# Editing a helical minibinder against a Bacillus YolD-like protein

The target, a YolD-like protein from Bacillus: MNNTGVPKMKGRGMVKWQPFASMPEQFAGIKQIVEEHTKIPRPILTQDAKEEIERELLESMKLQKTIMISYYQNGQILHETVVTKVIARQTRMVFFQDLFGFTLRLKFDDIVSVD

The starting design, a 94-residue minibinder: SLMDVKEQLRRMIAIMRDQARMLLREAEDRGDDSPEQRAERRRLRAMLEHLDEQDRKLRAAGPSPNLRRILRYALHALMRVYAAIVASEERLAQ

Computed backbone of the complex, before any changes:
Amino acid sequence: MNNTGVPKMKGRGMVKWQPFASMPEQFAGIKQIVEEHTKIPRPILTQDAKEEIERELLESMKLQKTIMISYYQNGQILHETVVTKVIARQTRMVFFQDLFGFTLRLKFDDIVSVD
Amino acid sequence: SLMDVKEQLRRMIAIMRDQARMLLREAEDRGDDSPEQRAERRRLRAMLEHLDEQDRKLRAAGPSPNLRRILRYALHALMRVYAAIVASEERLAQ
């Protein structure tokens, strides 16, 4: 429950919360339900698959092409629509921009496919 | 039940949509034509479009073996939109 309240009313007043501000607690509860028993091991990619991913990321970066990526995080495969902004080979990191302008940073080895 | 989770996610979409619409109205009312403010309005419109897409996908989802997977993907999408709305609110508050 959340309950995030108005701090100035603590001690004597009622704790108030707004539906929007309490959403992180609702997300956490839903996550527990929908992710129950769904974790999988990290997919193993062939070298050919890794090279194909790199080619597609380079093309996205050169052309500023929107792509859909699949990546492994915390036992799950997640999907995002992104544009590739930087491929940092020394650290093996790839920087994407998502639909909302946020940077998504992933290790190259966590990327499973480009669709 | 997973159908109850679906309906809860749909209610959360409605709340997030109301917040994003309020922020878009505020951004539009400023009348600020700087590149940064135009980008903020574009991001808010993209958030609203994405929320509508997620709601359409949830409305189409019924009881099936795929429902849990559909709900996991919707949850991930909504958590990202929530973060985007919060960041937008902070930027507009200056």
């Amino acid at each position: 429950m959340n309950n995030t309240g108005v701090p100035k009313m603590k001690g004597r007043g009622m704790v108030k919360w707004q539906p929007f501000a309490s959403m992180p607690e609702q997300f956490a509860g839903i996550k527990q339900i929908v992710e129950e028993h769904t974790k999988i091991p990290r997919p193993i990619l062939t070298q050919d698959a890794k090279e194909e991913i790199e080619r597609e990321l380079l093309e996205s970066m050169k052309l500023q092409k929107t792509i859909m990526i699949s990546y492994y995080q915390n036992g799950q495969i997640l999907h995002e629509t992104v544009v590739t902004k930087v491929i940092a080979r020394q650290t093996r990191m790839v920087f994407f921009q998502d639909l909302f302008g946020f940077t998504l940073r992933l290790k190259f080895d966590d990327i499973v496919s480009v669709d | 039940s997973l159908m109850d989770v679906k309906e809860q996610l749909r209610r959360m979409i409605a709340i997030m949509r109301d917040q994003a619409r309020m922020l878009l109205r505020e951004a539009e009312d400023r009348g600020d034509d700087s590149p940064e403010q135009r980008a903020e309005r574009r991001r808010l419109r993209a958030m609203l479009e994405h929320l509508d897409e997620q709601d359409r996908k949830l409305r189409a989802a019924g009881p099936s073996p795929n429902l849990r997977r559909i709900l996991r993907y919707a949850l991930h999408a909504l958590m990202r939109v929530y973060a985007a709305i919060v960041a937008s609110e902070e930027r507009l508050a200056q």

The site had two parts. A largely hydrophobic, helical stretch of the target, including F20, M23, F27, I30 and V34, met binder helices 1 and 3. The target's strands and an adjoining loop presented H79, the acidic E80 and D98, and the aromatic F100 and F102 to binder helices 2 and 3.

All structures and effects here were computed rather than measured, with outcomes resting on a model's assessment of the interface. Each candidate was made from the best design so far, the incumbent, and compared with it. Edits always refer to the binder.

## 1. L2M

Binder L2, at the start of helix 1, only grazed target I33. The predicted interaction was essentially undisturbed by L2M, and the incumbent stayed. Methionine brushed target I33 and V34, probably too lightly for the choice of hydrophobic side chain to matter.

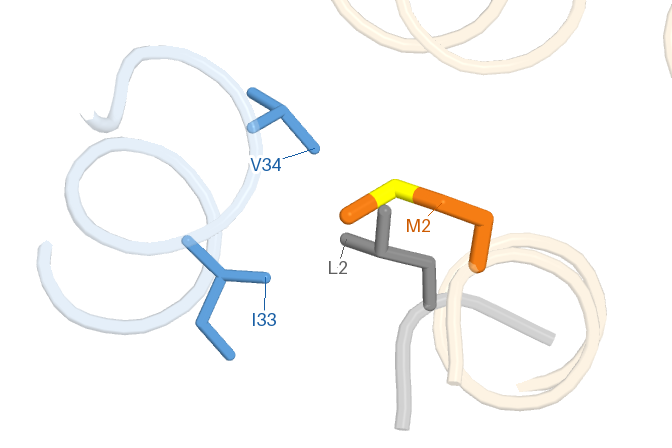
L2M beside target I33 and V34, with the old side chain in gray, the new one in orange and target residues in blue. In every panel, a dashed line is a polar contact in that particular model; the text goes by what most predictions agree on, which may be fewer bonds.

## 2. V5R, L75I and H76S

In helix 1, binder V5 rested on target I30 and I33. In helix 3, L75 lay against target F27, I30 and K31, while H76 touched target L78 and hydrogen-bonded to E80. The edits yielded a binder predicted to grip less firmly than the incumbent, and were dropped.

R5 kept the same partners, I75 traded target F27 for V34, and S76 made no lasting contact. Losing the aromatic contact, shortening residue 76 or placing a charge beside isoleucines could each have been costly.

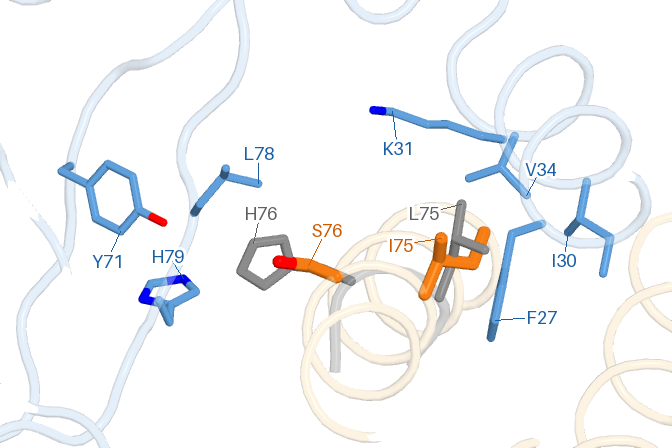
L75I and H76S among target F27, I30, K31, V34, Y71, L78 and H79.

## 3. A84Y

Binder A84, in helix 3, sat against target F100 and F102. In predicted binding, A84Y registered no real change from the incumbent and was not kept. Tyrosine retained both contacts and added a hydrogen bond to target D98, so there seemed to be room for a ring but little reward.

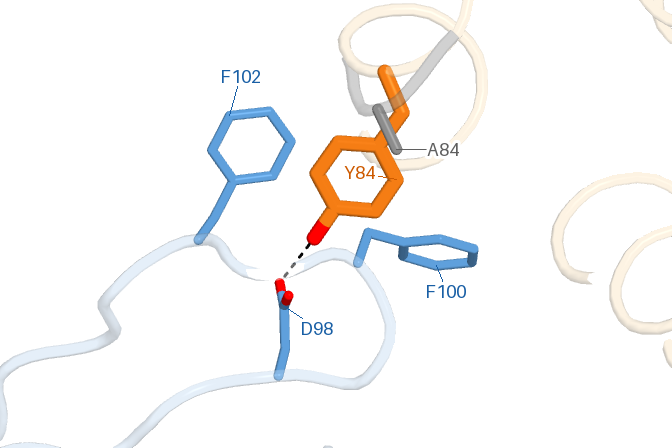
A84Y with target D98, F100 and F102.

## 4. Y73D

Binder Y73, in helix 3, leaned on target H79 and hydrogen-bonded to it. Once Y73D was in the sequence, predicted affinity was higher, and this candidate became the incumbent.

Aspartate hardly reached target H79, so the contacts did not explain the gain. A small, acidic side chain may simply have been easier to accommodate beside that strand.

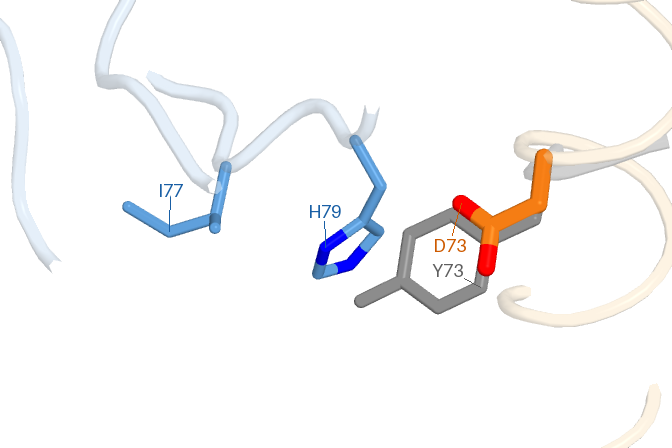
Y73D next to target I77 and H79.

## 5. M16L, H50I and E89R

Binder M16 in helix 1 touched target F20 and M23, H50 in helix 2 touched target F100, and E89 in helix 3 touched target M9. Due to these edits, the modelled interaction was reinforced, and all three were carried forward.

L16 and I50 kept the same partners, R89 only skimmed target F20, and binder Y82 lost its hydrogen bond to that residue's backbone. Aliphatic side chains plausibly suited the target's phenylalanines, but no edit was tested alone.

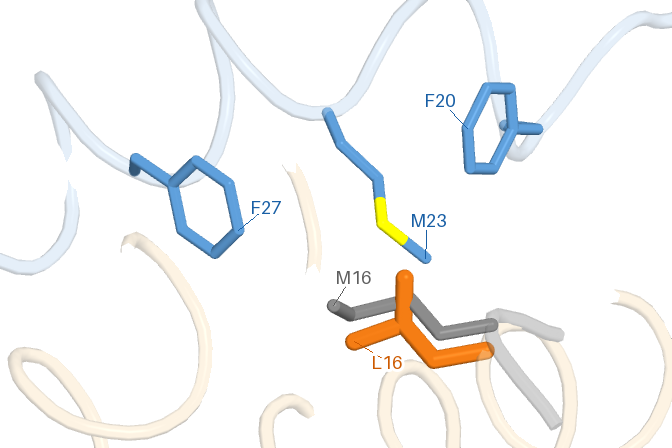
M16L against target F20, M23 and F27.

## 6. R72H

Binder R72, in helix 3, lay along target V34 and E35 and hydrogen-bonded to Q76. R72H yielded a binder expected to grip about as firmly as the incumbent, which stayed. Histidine kept the packing and bonded to target E35 instead, apparently an even exchange.

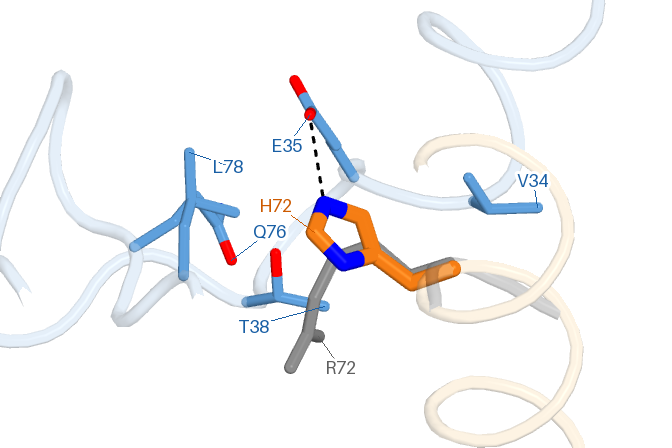
R72H with target V34, E35, T38, Q76 and L78.

## 7. M47W

Binder M47, in helix 2, pressed against target F100. In predicted binding, M47W was a large regression from the incumbent and was discarded.

Tryptophan still met target F100, but binder R43 lost contact with that ring, and binder R72 lost its bond to target Q76. The rigid indole probably crowded a spot that flexible methionine had fitted.

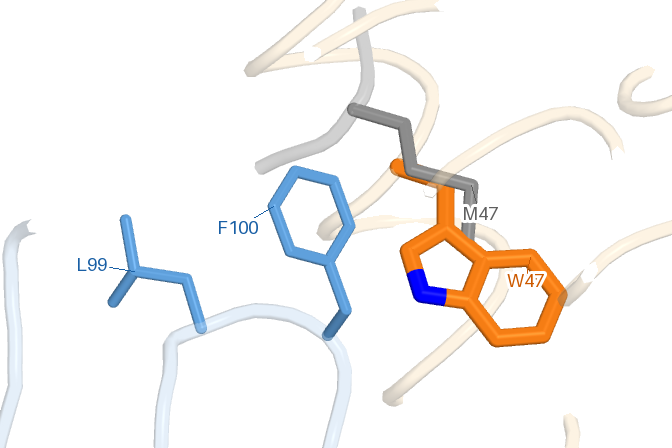
M47W beside target L99 and F100.

## 8. Q19F, I50L and I85E

Binder Q19 in helix 1 and I85 in helix 3 both touched target F20, while I50 in helix 2 touched target F100. Once the edits were in, computed affinity was lower, and the incumbent stayed.

Those contacts all survived, and F19 also reached target M14 and W17, so a wider interface was no guarantee of improvement. The charge of E85 against target F20 was a plausible liability, though it was not isolated.

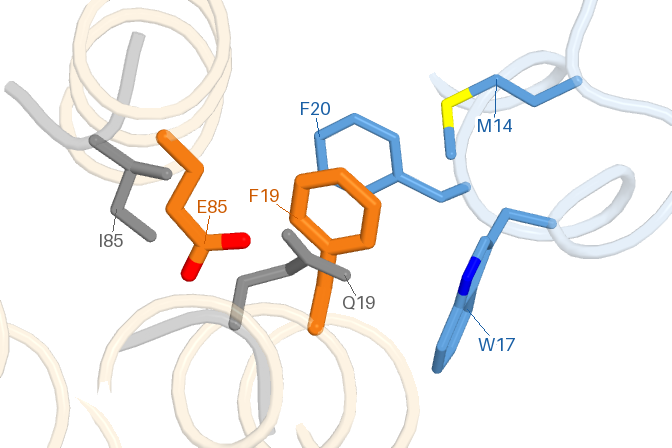
Q19F and I85E around target M14, W17 and F20.

## 9. R72P

Binder R72 still touched target V34 and E35 and bonded to Q76. Due to R72P, the predicted interaction was greatly reinforced, giving a new incumbent.

Proline nestled against target V34, T38 and Q76. Binder D73 gained a hydrogen bond to the backbone of target H79, binder R68 switched its backbone partner from target I33 to H37, and binder L2 also reached H37. Proline often disrupts helices but is tolerated near their beginnings, as here. Its compact ring may have let helix 3 settle in a way that arginine and histidine did not.

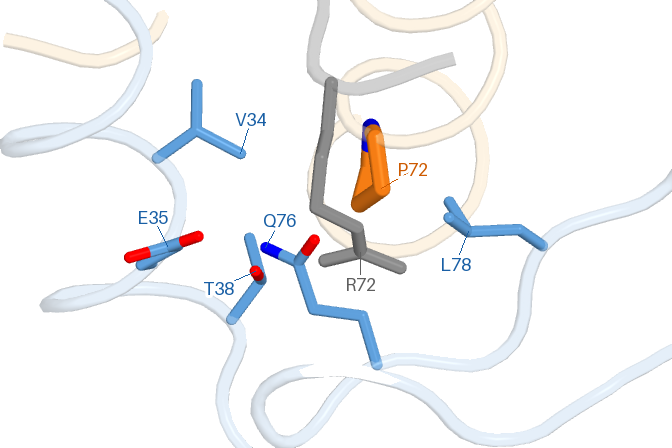
R72P with target V34, E35, T38, Q76 and L78.

## 10. R43V, D73V and A84F

Binder R43 in helix 2 touched target F100. In helix 3, D73 bonded to the backbone and side chain of target H79, and A84 touched target F100 and F102. The edits yielded a binder modelled as gripping less firmly, and were dropped.

V43 and F84 both met target F100, but F84 lacked the F102 contact. V73 touched target H79 without hydrogen bonds. Their loss was a likely cause, although the other edits could have contributed.

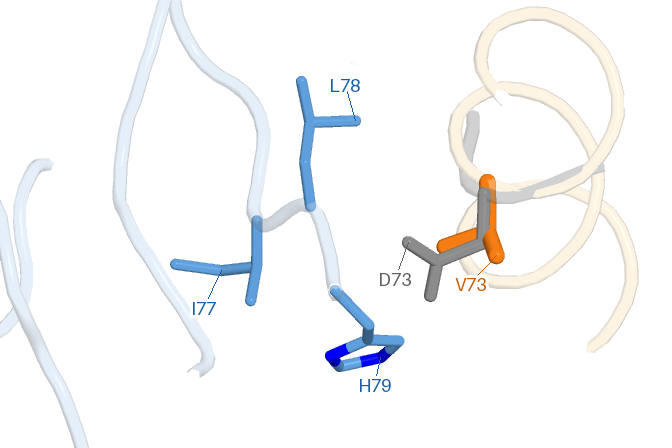
D73V next to target I77, L78 and H79.

## 11. M22E

Binder M22, in helix 1, had no persistent contact with the target. M22E brought no appreciable change from the incumbent in predicted binding and was not kept. Glutamate just brushed target R12, presumably too loosely for the opposite charges to help.

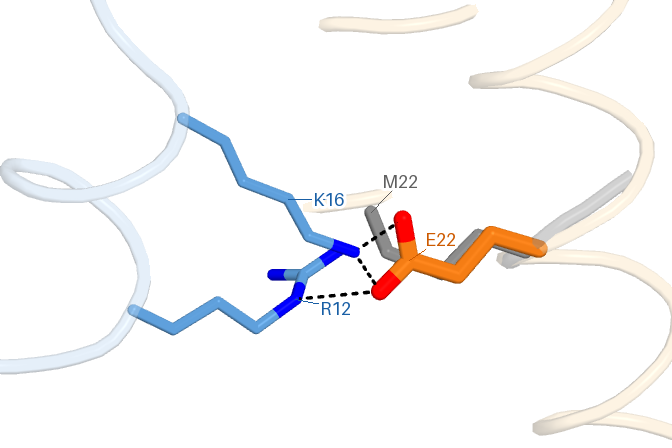
M22E near target R12 and K16.

## 12. H76R

Binder H76, in helix 3, hydrogen-bonded to target Y71 and E80 and rested on L78. With H76R in the sequence, expected affinity was about unchanged, and histidine stayed. Arginine kept the bond to target Y71 and formed a salt bridge with E80, perhaps offsetting the lost L78 packing.

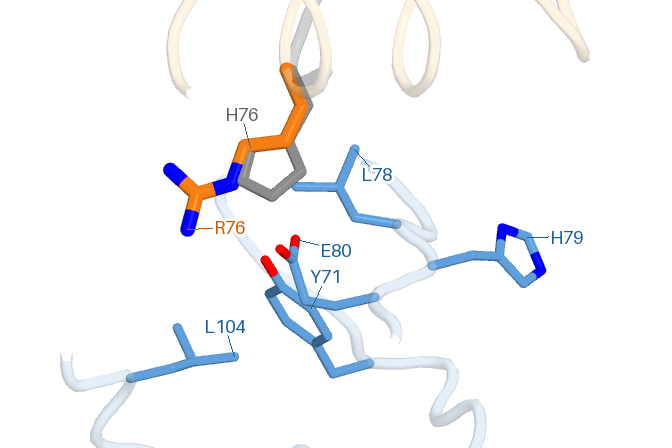
H76R among target Y71, L78, H79, E80 and L104.

## 13. R80K

Binder R80, in helix 3, formed salt bridges with target E80 and D98 and touched F100. R80K left the modelled interaction largely undisturbed and was not adopted. Lysine preserved both salt bridges, as its positive charge would suggest.

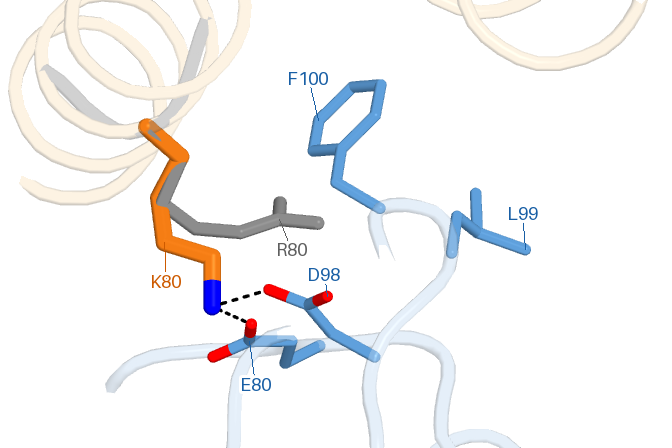
R80K facing target E80, D98, L99 and F100.

## 14. R80L

The same binder arginine, paired with target E80 and D98, was next replaced by an uncharged residue. R80L yielded a binder predicted to grip about as firmly as the incumbent, which stayed.

Leucine merely rested on target E80. The salt bridges therefore seemed to add little overall, possibly because pairing charges also means stripping water from them.

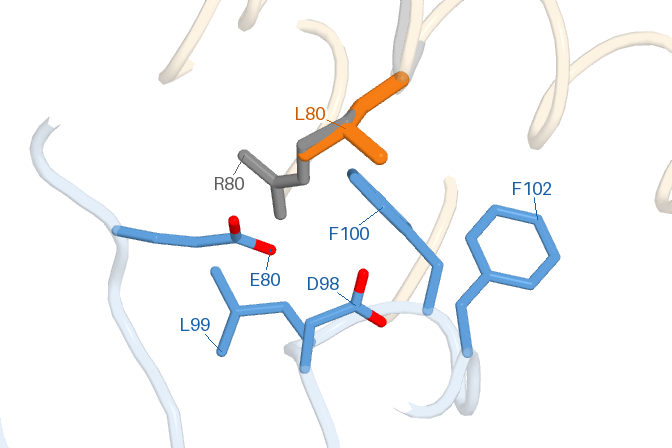
R80L facing target E80, D98, L99, F100 and F102.

## 15. M47W

Binder M47 still lay on target F100 when this edit recurred, now alongside P72. M47W was a predicted regression from the incumbent and was discarded.

This time tryptophan met target F102 instead, and binder R43 and R80 both lost touch with target F100. Similar results in two backgrounds suggested that the indole was too bulky here.

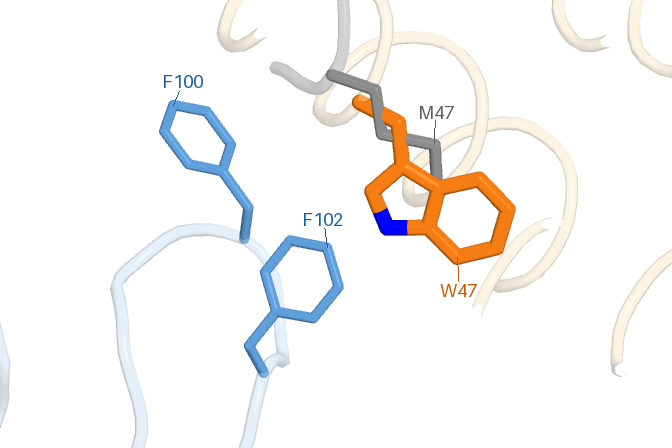
M47W beside target F100 and F102.

## 16. I15L

Binder I15, in helix 1, touched target P19, F20 and M23. Once I15L was in place, computed affinity was much the same, and isoleucine stayed. Leucine lost only target F20, which several other binder residues covered, probably cushioning the change.

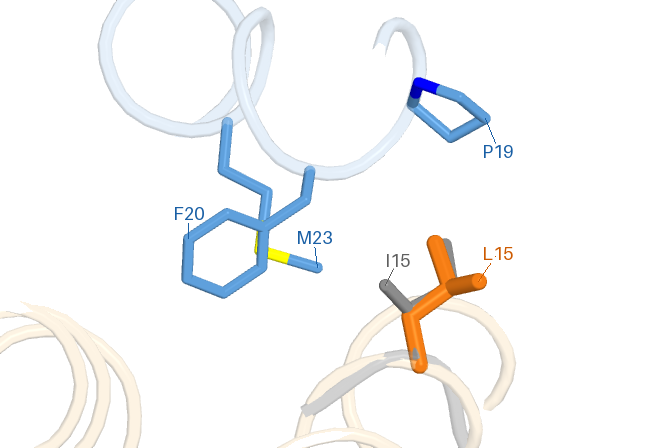
I15L against target P19, F20 and M23.

## 17. P65G, P72R and D73Y

Binder P65, in a loop, had no stable target contact. P72 sat against target V34, T38 and Q76, and D73 bonded to target H79. Due to these edits, the predicted interaction was severely undermined, and the incumbent stayed.

R72 and Y73 resumed their earlier contacts, and the bonds to the backbone of target H37 and H79 vanished. Undoing two individually favorable edits was the likely reason, though a more flexible loop may have contributed.

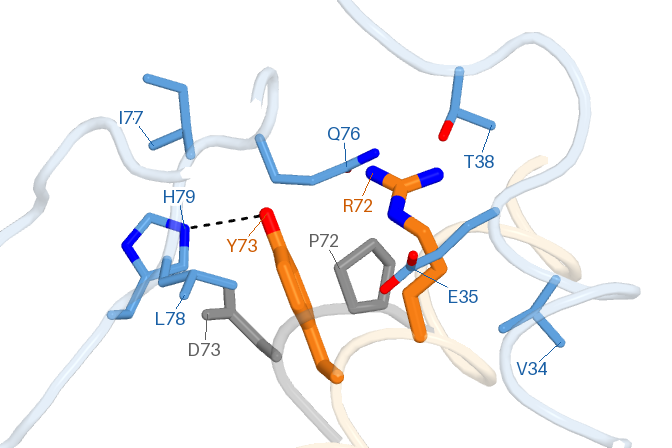
P72R and D73Y with target V34, E35, T38, Q76, I77, L78 and H79.

## 18. R80H

Binder R80 still bridged target E80 and D98 and touched F100. In predicted binding, R80H amounted to no real change from the incumbent and was not kept.

Histidine hydrogen-bonded to both acids and touched target F100 and F102, while binder V81 lost target F100 and binder A84 lost F102. The position again appeared tolerant.

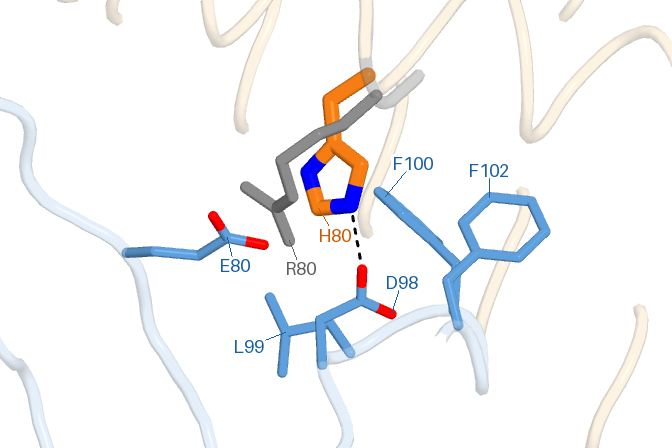
R80H facing target E80, D98, L99, F100 and F102.

## The final design and what the predictions favor

Candidate 9 was the best overall. It carried M16L, H50I, R72P, Y73D and E89R, and was predicted to bind far better than the start, with a confidently modelled interface.

Its sequence: SLMDVKEQLRRMIAILRDQARMLLREAEDRGDDSPEQRAERRRLRAMLEILDEQDRKLRAAGPSPNLRRILPDALHALMRVYAAIVASRERLAQ

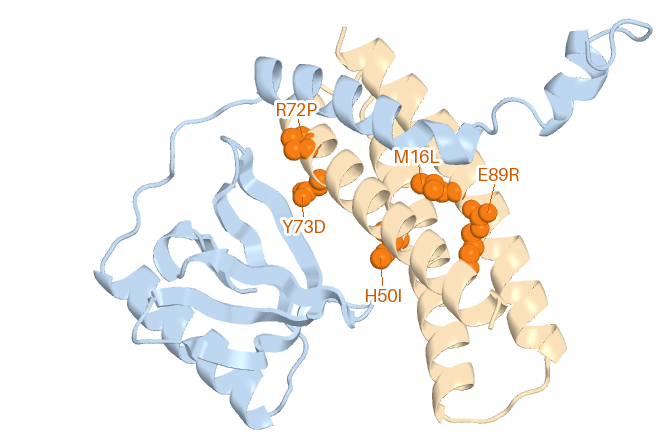
The final complex, with the target in pale blue, the binder in pale orange and side chains that differ from the start as orange spheres.

The predictions favor a largely hydrophobic face against target F20, M23, F27 and I30, supplied here by binder L9, M12, I15, L16, L75, L78, M79, Y82, I85 and V86, though most were never varied alone. Against target F100, they favor methionine over tryptophan at binder position 47, while isoleucine at 50 has support only as part of a group.

The clearest preferences lie early in binder helix 3: a compact proline at 72 against target V34, T38 and Q76, and an aspartate at 73 able to hydrogen-bond to target H79. Binder position 76 accepts histidine or arginine, both reaching target Y71 and E80, and position 80 does not need its charge.

The predictions argue most directly against tryptophan at binder position 47 and a return to arginine and tyrosine at 72 and 73. Less certainly, since the edits came in groups, they discourage charges at 5 and 85, isoleucine at 75, and side chains that give up the hydrogen bonds at 73 and 76.